# Single replacements in a nanobody designed against ribosome hibernation-promoting factor

The target is a betaproteobacterial ribosome hibernation-promoting factor of the HPF/YfiA family.

Target sequence: MMQLDIQTNGFSITEGIRHYTTQRMQFALDRNDGQIIHARVSLADINGPRGGIDKRCQINLALVGQNNIVIEDTEADLYVAIDRASGRCERTLVRRLERLRQHSHDSATIKLADEE

Starting nanobody, numbered sequentially along the chain: EVQLVESGGGLVQAGDSLRLSCTASGRPVEFLDVAWFRQAPGKEREFVSVIRSPRGTTDYADSVRGRFSISADSAKNTVYLQMNSLKPEDTAVYYCAVLRTYVDDLDEIEEEVRHWGQGTQVTVSS

Here is the predicted structure of the unmutated complex.
Amino acid sequence: MMQLDIQTNGFSITEGIRHYTTQRMQFALDRNDGQIIHARVSLADINGPRGGIDKRCQINLALVGQNNIVIEDTEADLYVAIDRASGRCERTLVRRLERLRQHSHDSATIKLADEE
Amino acid sequence: EVQLVESGGGLVQAGDSLRLSCTASGRPVEFLDVAWFRQAPGKEREFVSVIRSPRGTTDYADSVRGRFSISADSAKNTVYLQMNSLKPEDTAVYYCAVLRTYVDDLDEIEEEVRHWGQGTQVTVSS
């Protein structure tokens, strides 16, 4: 189980938002949990009363032996922001792990295990 | 990790109804976007219907709108596809799928599938 911290800015986190965010992050990242030290999700309402596209989800993944992955998505609907940010986070993580596997295969006799 | 098991397929006559089930394990279905696809022999797989979390909103391919209905039962962790007024053209393997992310463009929805079920055969005879 990945270590997950959820923070909000400009509103109080509800149990519904915490639970939804937890479920979506676990769904997105659980196949690659061994590479993640922790995940931080920051949720914000950027424009407040001005409205519009103003719900931001920022995800920071701290990785084993790697620079962090930082993803940010802003939408009119907070749940859509969470969904899209977590999906992009998964895609970015998978692409980075695949790149490392290619480099290790090309330049060293030691190969990474074949993973999802 | 999400796993999906389809059931309810079979052989039916044109005009009949059939209900497909997609039971999920590993994650509660109310936090997933679940879609049905189908693939007829010799054709490309095509989108049929989707139900999206958390609000349970639905969408359908034009070819099935008004005849098919998608729903979810959180207590059984199951998504249903009710298929009414079946036609021979509905003959296909039907696949349940979970989406990686929110997608509102139905032409792009297959690209965002994270997990596929194994499929269930529906055959509609004249």

All structures, and all judgments of whether a replacement strengthens, weakens or maintains binding, come from computation rather than measurement.

## Step 1: S53A

S53A, in CDR2, is predicted to be advantageous. Serine forms a hydrogen bond with target Y20, whereas alanine only brushes Y20 and target D83. The contacts do not explain the gain, though the hydrogen bond may not repay the cost of removing water from the hydroxyl. This variant becomes the parent, the best design so far, on which the next replacement is made.

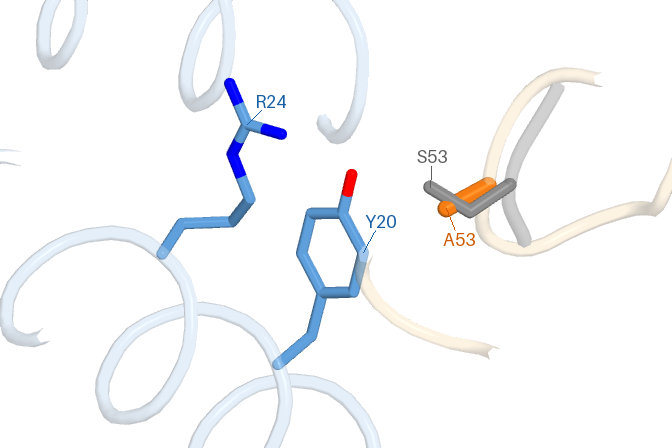
S53A beside target Y20 and R24, with the old side chain in gray, the new one in orange and target residues in blue. Dashes in these pictures mark polar contacts in a single prediction; the description keeps to bonds found in a majority of the models.

## Step 2: V98I

With V98I in CDR3, predicted affinity is lower. Both side chains rest against target F27. Binder D33 gains a salt bridge with target R24 and binder H115 a hydrogen bond to target R31, but binder R27 loses its hydrogen bond to target Q26. The extra carbon may shift an already close fit, and the parent keeps valine.

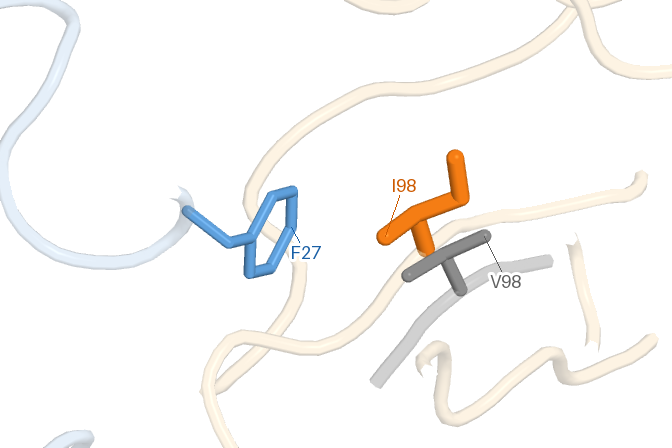
V98I shown with target F27.

## Step 3: F31A

The F31A variant is predicted to bind far more weakly. In the parent, this CDR1 phenylalanine lies against H19, Y20 and Q23 on a target helix. With alanine, the nanobody cannot be placed reliably, probably because a methyl group covers too little of that surface. F31 stays.

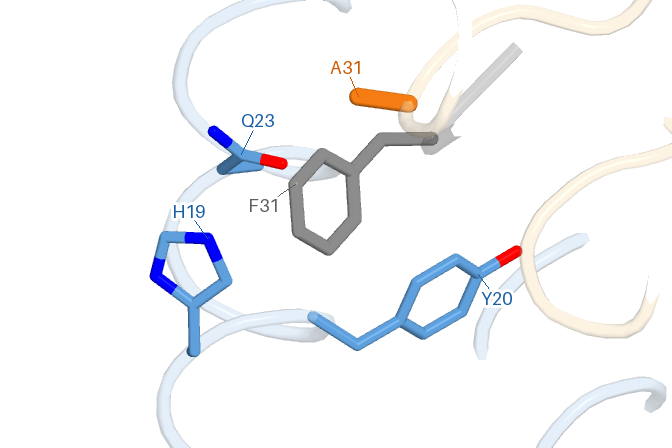
F31A next to target H19, Y20 and Q23.

## Step 4: R100Y

For R100Y, in CDR3, the predicted effect is negative. Tyrosine retains the backbone hydrogen bond to target R24 and contacts target E90 and R91, but gives up arginine's salt bridge with E90 and its contact with target G87. The binder also loses polar links to target Q26 and D30. These losses apparently outweigh both the removal of a positive charge near R91 and new backbone hydrogen bonds from binder Y102. Arginine is retained.

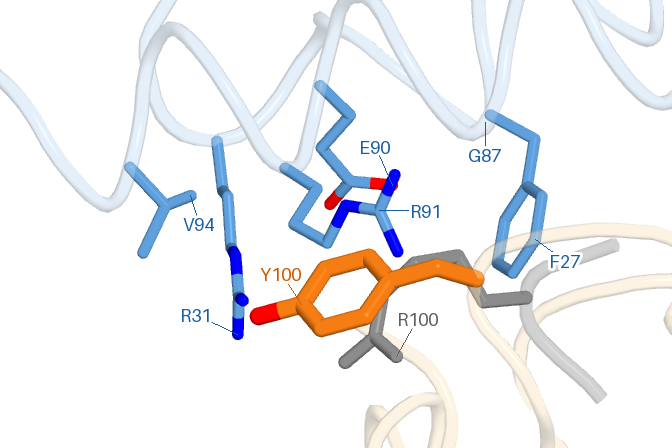
R100Y among target residues including G87, E90 and R91.

## Step 5: L99I

The CDR3 replacement L99I is expected to give a weaker binder. Leucine and isoleucine each only graze target F27, so direct contacts do not account for the difference. Branching closer to the backbone might alter the shape of the loop. The parent is unchanged.

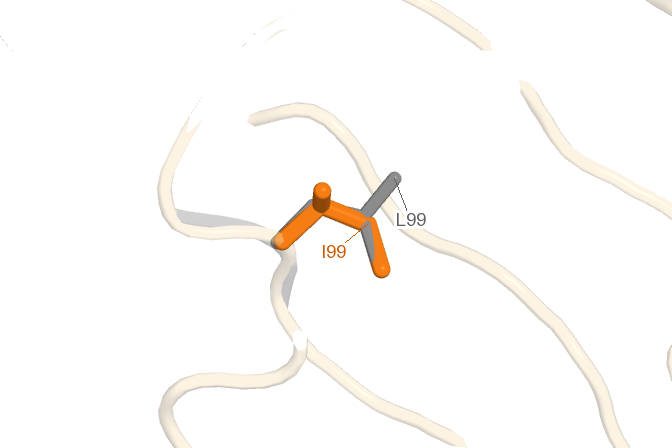
L99I, with no target residue close enough to be drawn.

## Step 6: Y102V

Y102V, also in CDR3, lowers predicted affinity and is not adopted. Tyrosine lies against target V80 and R84, while valine meets target D83 and R84. The shorter side chain no longer reaches V80, which suggests that covering this nonpolar spot is useful.

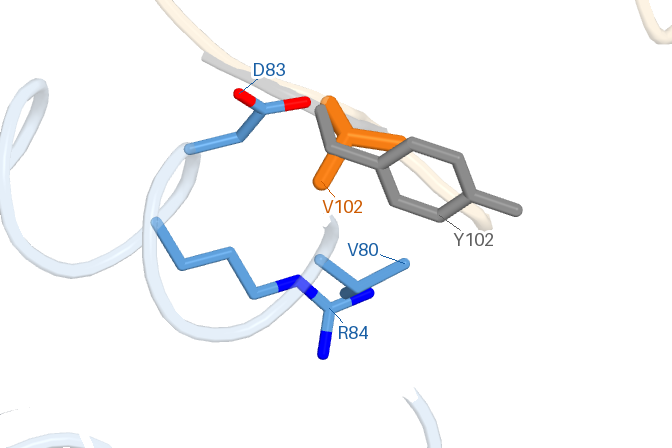
Y102V with target V80, D83 and R84.

## Step 7: T101P

T101P is predicted to be severely damaging. This CDR3 threonine forms a hydrogen bond with the backbone of target D83, and the proline variant yields no dependable model of the complex. Proline has neither a hydroxyl nor a backbone NH, and it restricts the loop's conformation, so either chemistry or geometry could be responsible. Threonine remains.

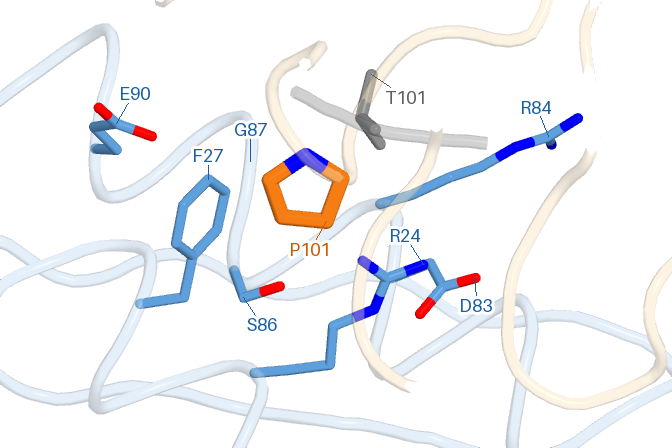
T101P surrounded by target residues including D83, R84 and G87.

## Step 8: Y102L

With Y102L, the nanobody is expected to be a much weaker binder. Tyrosine's contacts with target V80 and R84 give way to a complex too uncertain to interpret. Since valine also fares worse, hydrophobicity alone seems insufficient, and a flat ring may suit the long R84 side chain. Why leucine costs more than valine is unclear. The parent keeps Y102.

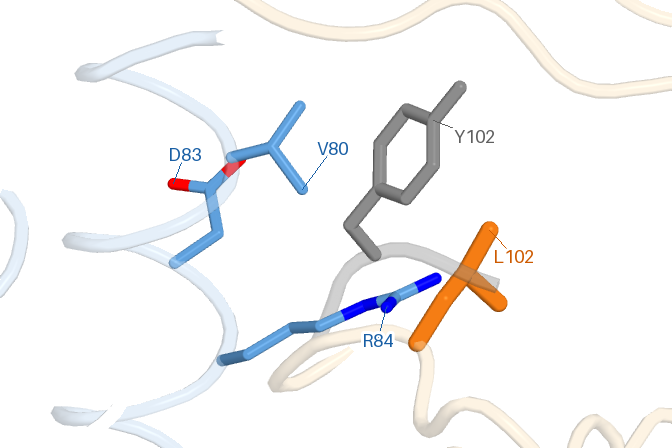
Y102L beside target V80, D83 and R84.

## Step 9: R100H

After R100H, predicted affinity is far lower, and the variant is set aside. No reliable binding arrangement emerges. Histidine is shorter than arginine and mostly uncharged at neutral pH, so it is unlikely to preserve the salt bridge with target E90. Together with R100Y, this points to a preference for a long, positive side chain.

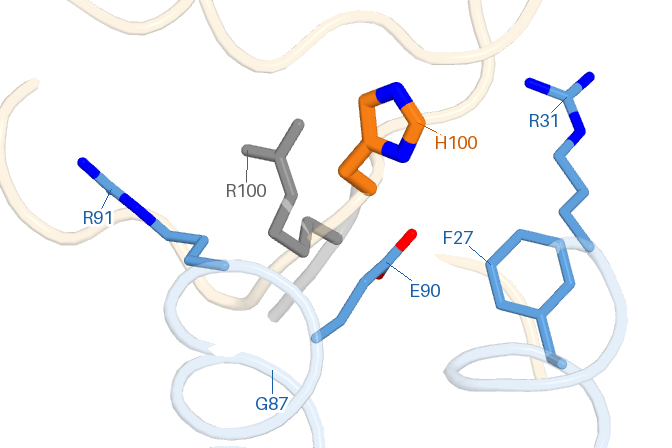
R100H near target residues including G87, E90 and R91.

## Step 10: R114S

The CDR3 replacement R114S has a strongly negative predicted effect. Arginine donates a hydrogen bond to the backbone of target F27, lies against target F27, R31 and E90, and forms salt bridges with target D30 and E90. Serine is probably too short to reach these partners and carries no charge, and the variant's placement on the target is uncertain. It is not carried forward.

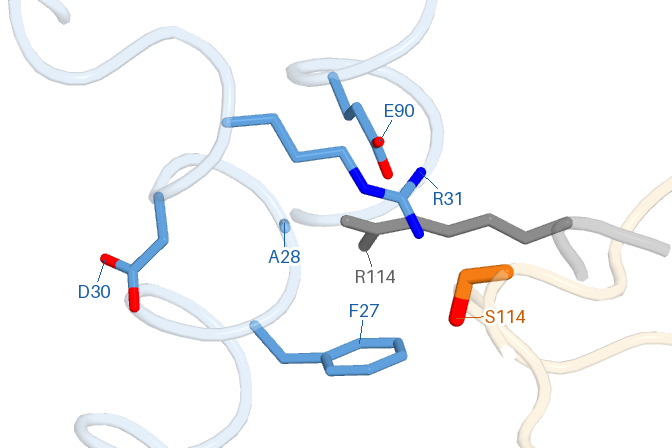
R114S with target F27, D30, R31 and E90.

## Step 11: R114K

The R114K variant is predicted to bind far more tightly and becomes the parent. Lysine preserves the hydrogen bond to the target F27 backbone, the contacts with F27 and target E90, and the E90 salt bridge. It loses the bridge to target D30, but also avoids arginine's close approach to the positive target R31. Elsewhere, binder F31 gains a backbone hydrogen bond to target R24. Unlike serine, lysine plausibly keeps the useful charge while easing repulsion.

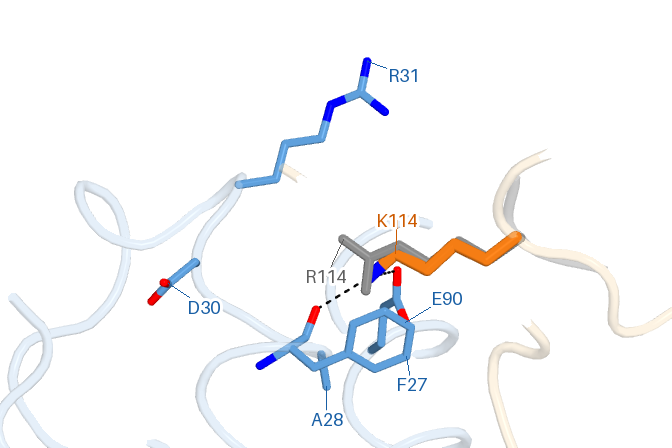
R114K with target F27, D30, R31 and E90.

## Step 12: L32Y

L32Y, in CDR1, is predicted to be damaging. Leucine contacts target F27, and tyrosine keeps that contact while adding one with target R24 and hydrogen bonds to target Q23, including its backbone. However, binder R27 loses its hydrogen bond to target Q26. The larger ring may gain its contacts at the expense of the surrounding fit. Leucine stays.

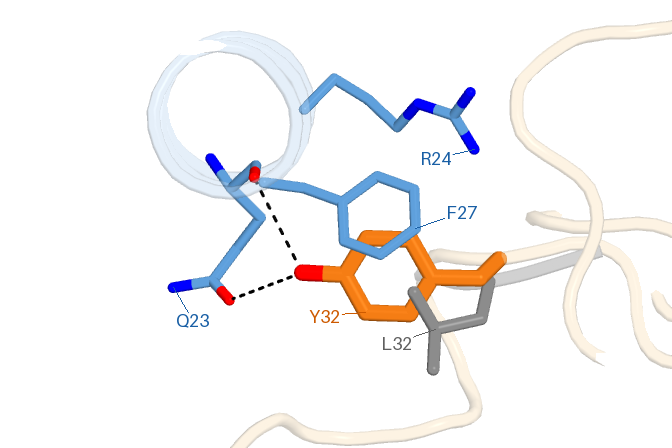
L32Y beside target Q23, R24 and F27.

## Step 13: R27E

R27E, another CDR1 replacement, is expected to produce a far weaker binder. The parent's arginine forms a salt bridge with target D30 and a hydrogen bond with target Q26. Glutamate would bring a negative charge toward D30. Repulsion is a reasonable inference, although the variant has no trustworthy bound model to confirm it. The parent retains R27.

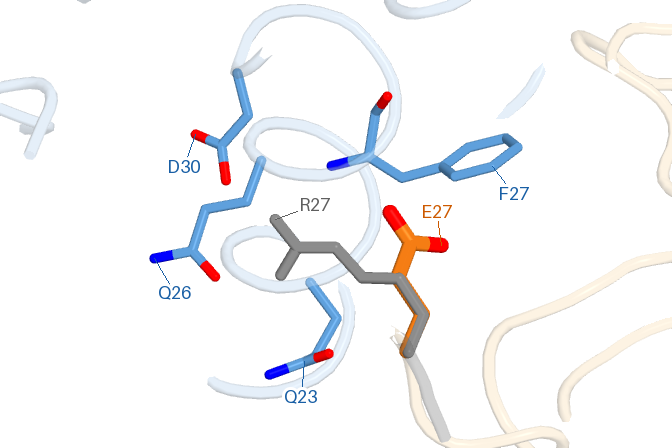
R27E laid onto the parent's pose, with target Q23, Q26, F27 and D30.

## Step 14: D33H

With D33H in CDR1, predicted affinity is higher. Aspartate forms a salt bridge with target R24 in the parent, but sits close to the negative target D83. Histidine gives up the bridge and instead rests against D83 and forms a hydrogen bond with it. Turning a repulsive neighbor into a partner appears to be worth more than the lost ion pair. H33 joins A53 and K114 in the new parent.

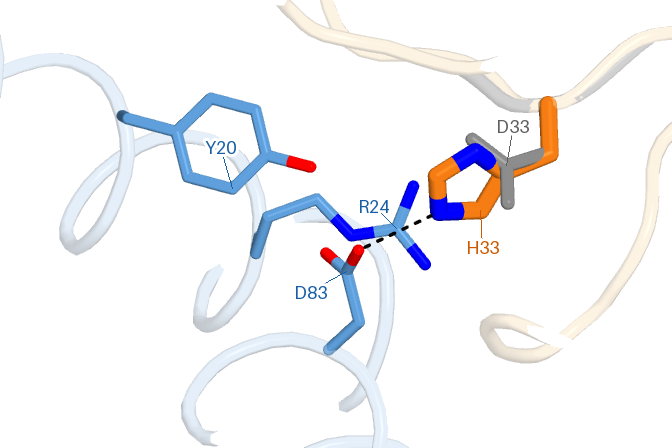
D33H with target Y20, R24 and D83.

## Step 15: L32G

For L32G, the predicted effect is strongly negative. Glycine loses leucine's contact with target F27 and only skims target R24. Binder V2, R27 and A53 also lose interactions with target F27, Q26 and Y20, respectively, while CDR3 gains some with target R84 and G87. Leucine may therefore brace the wider interface, with a size that fits better than either glycine or tyrosine. It is kept.

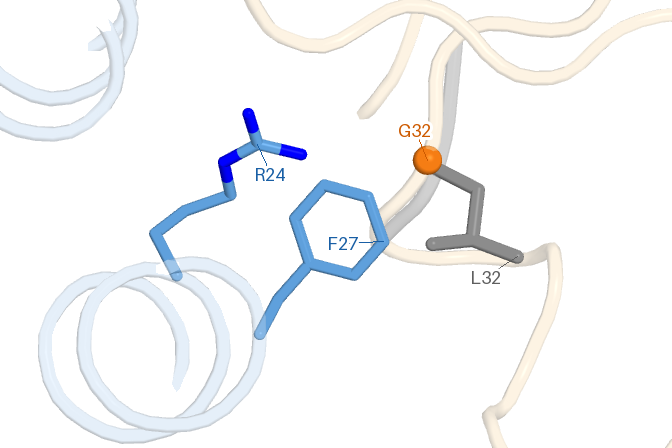
L32G next to target R24 and F27.

## Step 16: F31L

The F31L variant is predicted to bind much more weakly and is dropped. Leucine maintains the contacts with target Y20 and Q23 and the backbone hydrogen bond to target R24, but does not reach target H19. As with F31A, the result suggests that this patch calls for the full breadth of an aromatic ring.

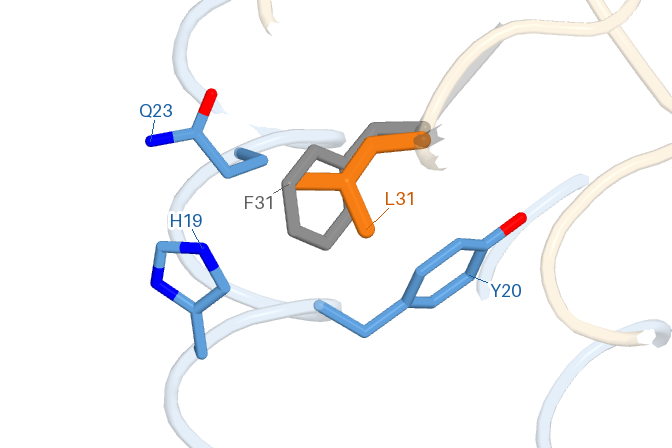
F31L beside target H19, Y20 and Q23.

## Step 17: H33S

H33S lowers predicted affinity. Serine makes no persistent contact with the target, so histidine's hydrogen bond and close fit with target D83 disappear. Binder A53 also loses the contact it now makes with target Y20, and binder D104 its salt bridge with target R84. Histidine thus seems to contribute more than the mere absence of a negative charge, and it remains.

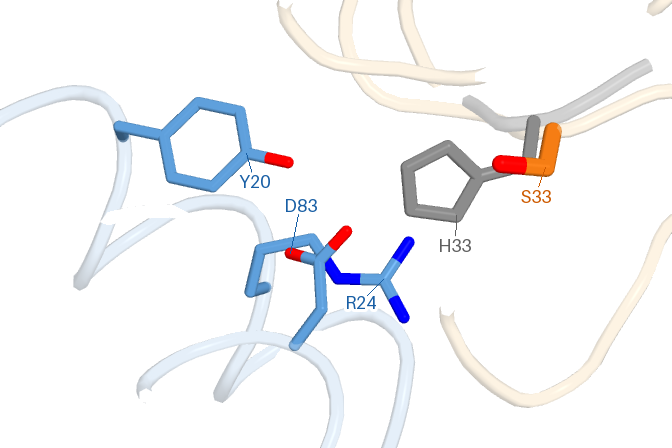
H33S with target Y20, R24 and D83.

## Step 18: L99Q

With L99Q, the design is expected to be a weaker binder, and the parent stands. Both residues make only glancing contact with target R24 and F27, leaving the result unexplained at the interface. Given the outcome of L99I, leucine may support the conformation of CDR3 itself.

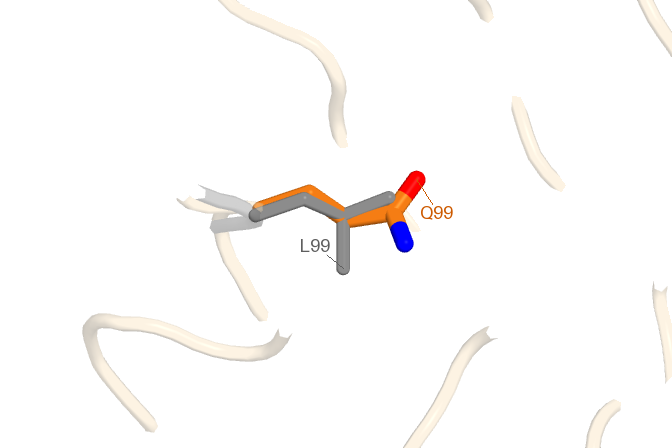
L99Q, with no target residue near enough to be drawn.

## The resulting design: D33H, S53A and R114K

The best design overall carries D33H, S53A and R114K. It is predicted to bind far more tightly than the starting nanobody, and its interface is modelled with confidence.

Final sequence: EVQLVESGGGLVQAGDSLRLSCTASGRPVEFLHVAWFRQAPGKEREFVSVIRAPRGTTDYADSVRGRFSISADSAKNTVYLQMNSLKPEDTAVYYCAVLRTYVDDLDEIEEEVKHWGQGTQVTVSS

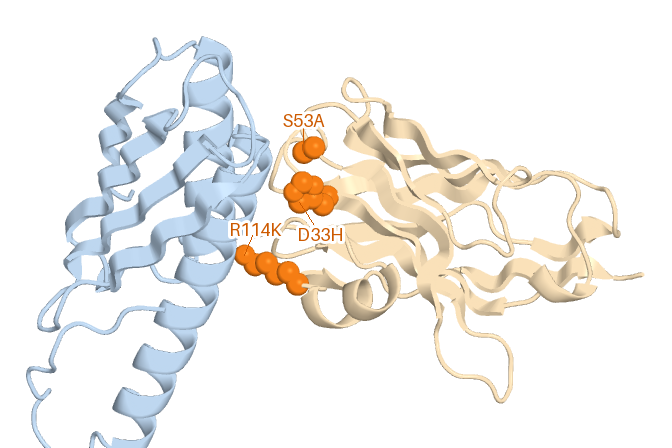
The final complex, with the target in pale blue, the binder in pale orange and the side chains introduced by D33H, S53A and R114K as orange spheres.

## What the predictions favor

On this largely helical surface, the predictions favor closely fitted nonpolar side chains. Binder V2, L32 and V98 gather around target F27, while binder A53 and P54 meet target Y20. Aromatic rings are preferred at binder position 31, across target H19, Y20 and Q23, and at position 102, against target V80, D83 and R84.

Around these contacts, the target's acidic residues favor positive or hydrogen-bonding partners. Binder R27 pairs with target D30, binder R100 and K114 with target E90, and binder H33 with target D83, whose backbone also accepts a hydrogen bond from binder T101. Binder R55, D104 and E112 form modelled salt bridges with target D77, R84 and R91, respectively, but their importance is untested.

The predictions argue against shrinking the aromatic residues, removing the positive charge at binder positions 27, 100 or 114, enlarging V98, resizing L32, placing proline at 101, or disturbing L99 despite its scant contact. They also favor checking the neighbors of each salt bridge: at positions 33 and 114, predicted affinity rises when a replacement gives up a bridge but escapes a nearby like charge and stays engaged with the target.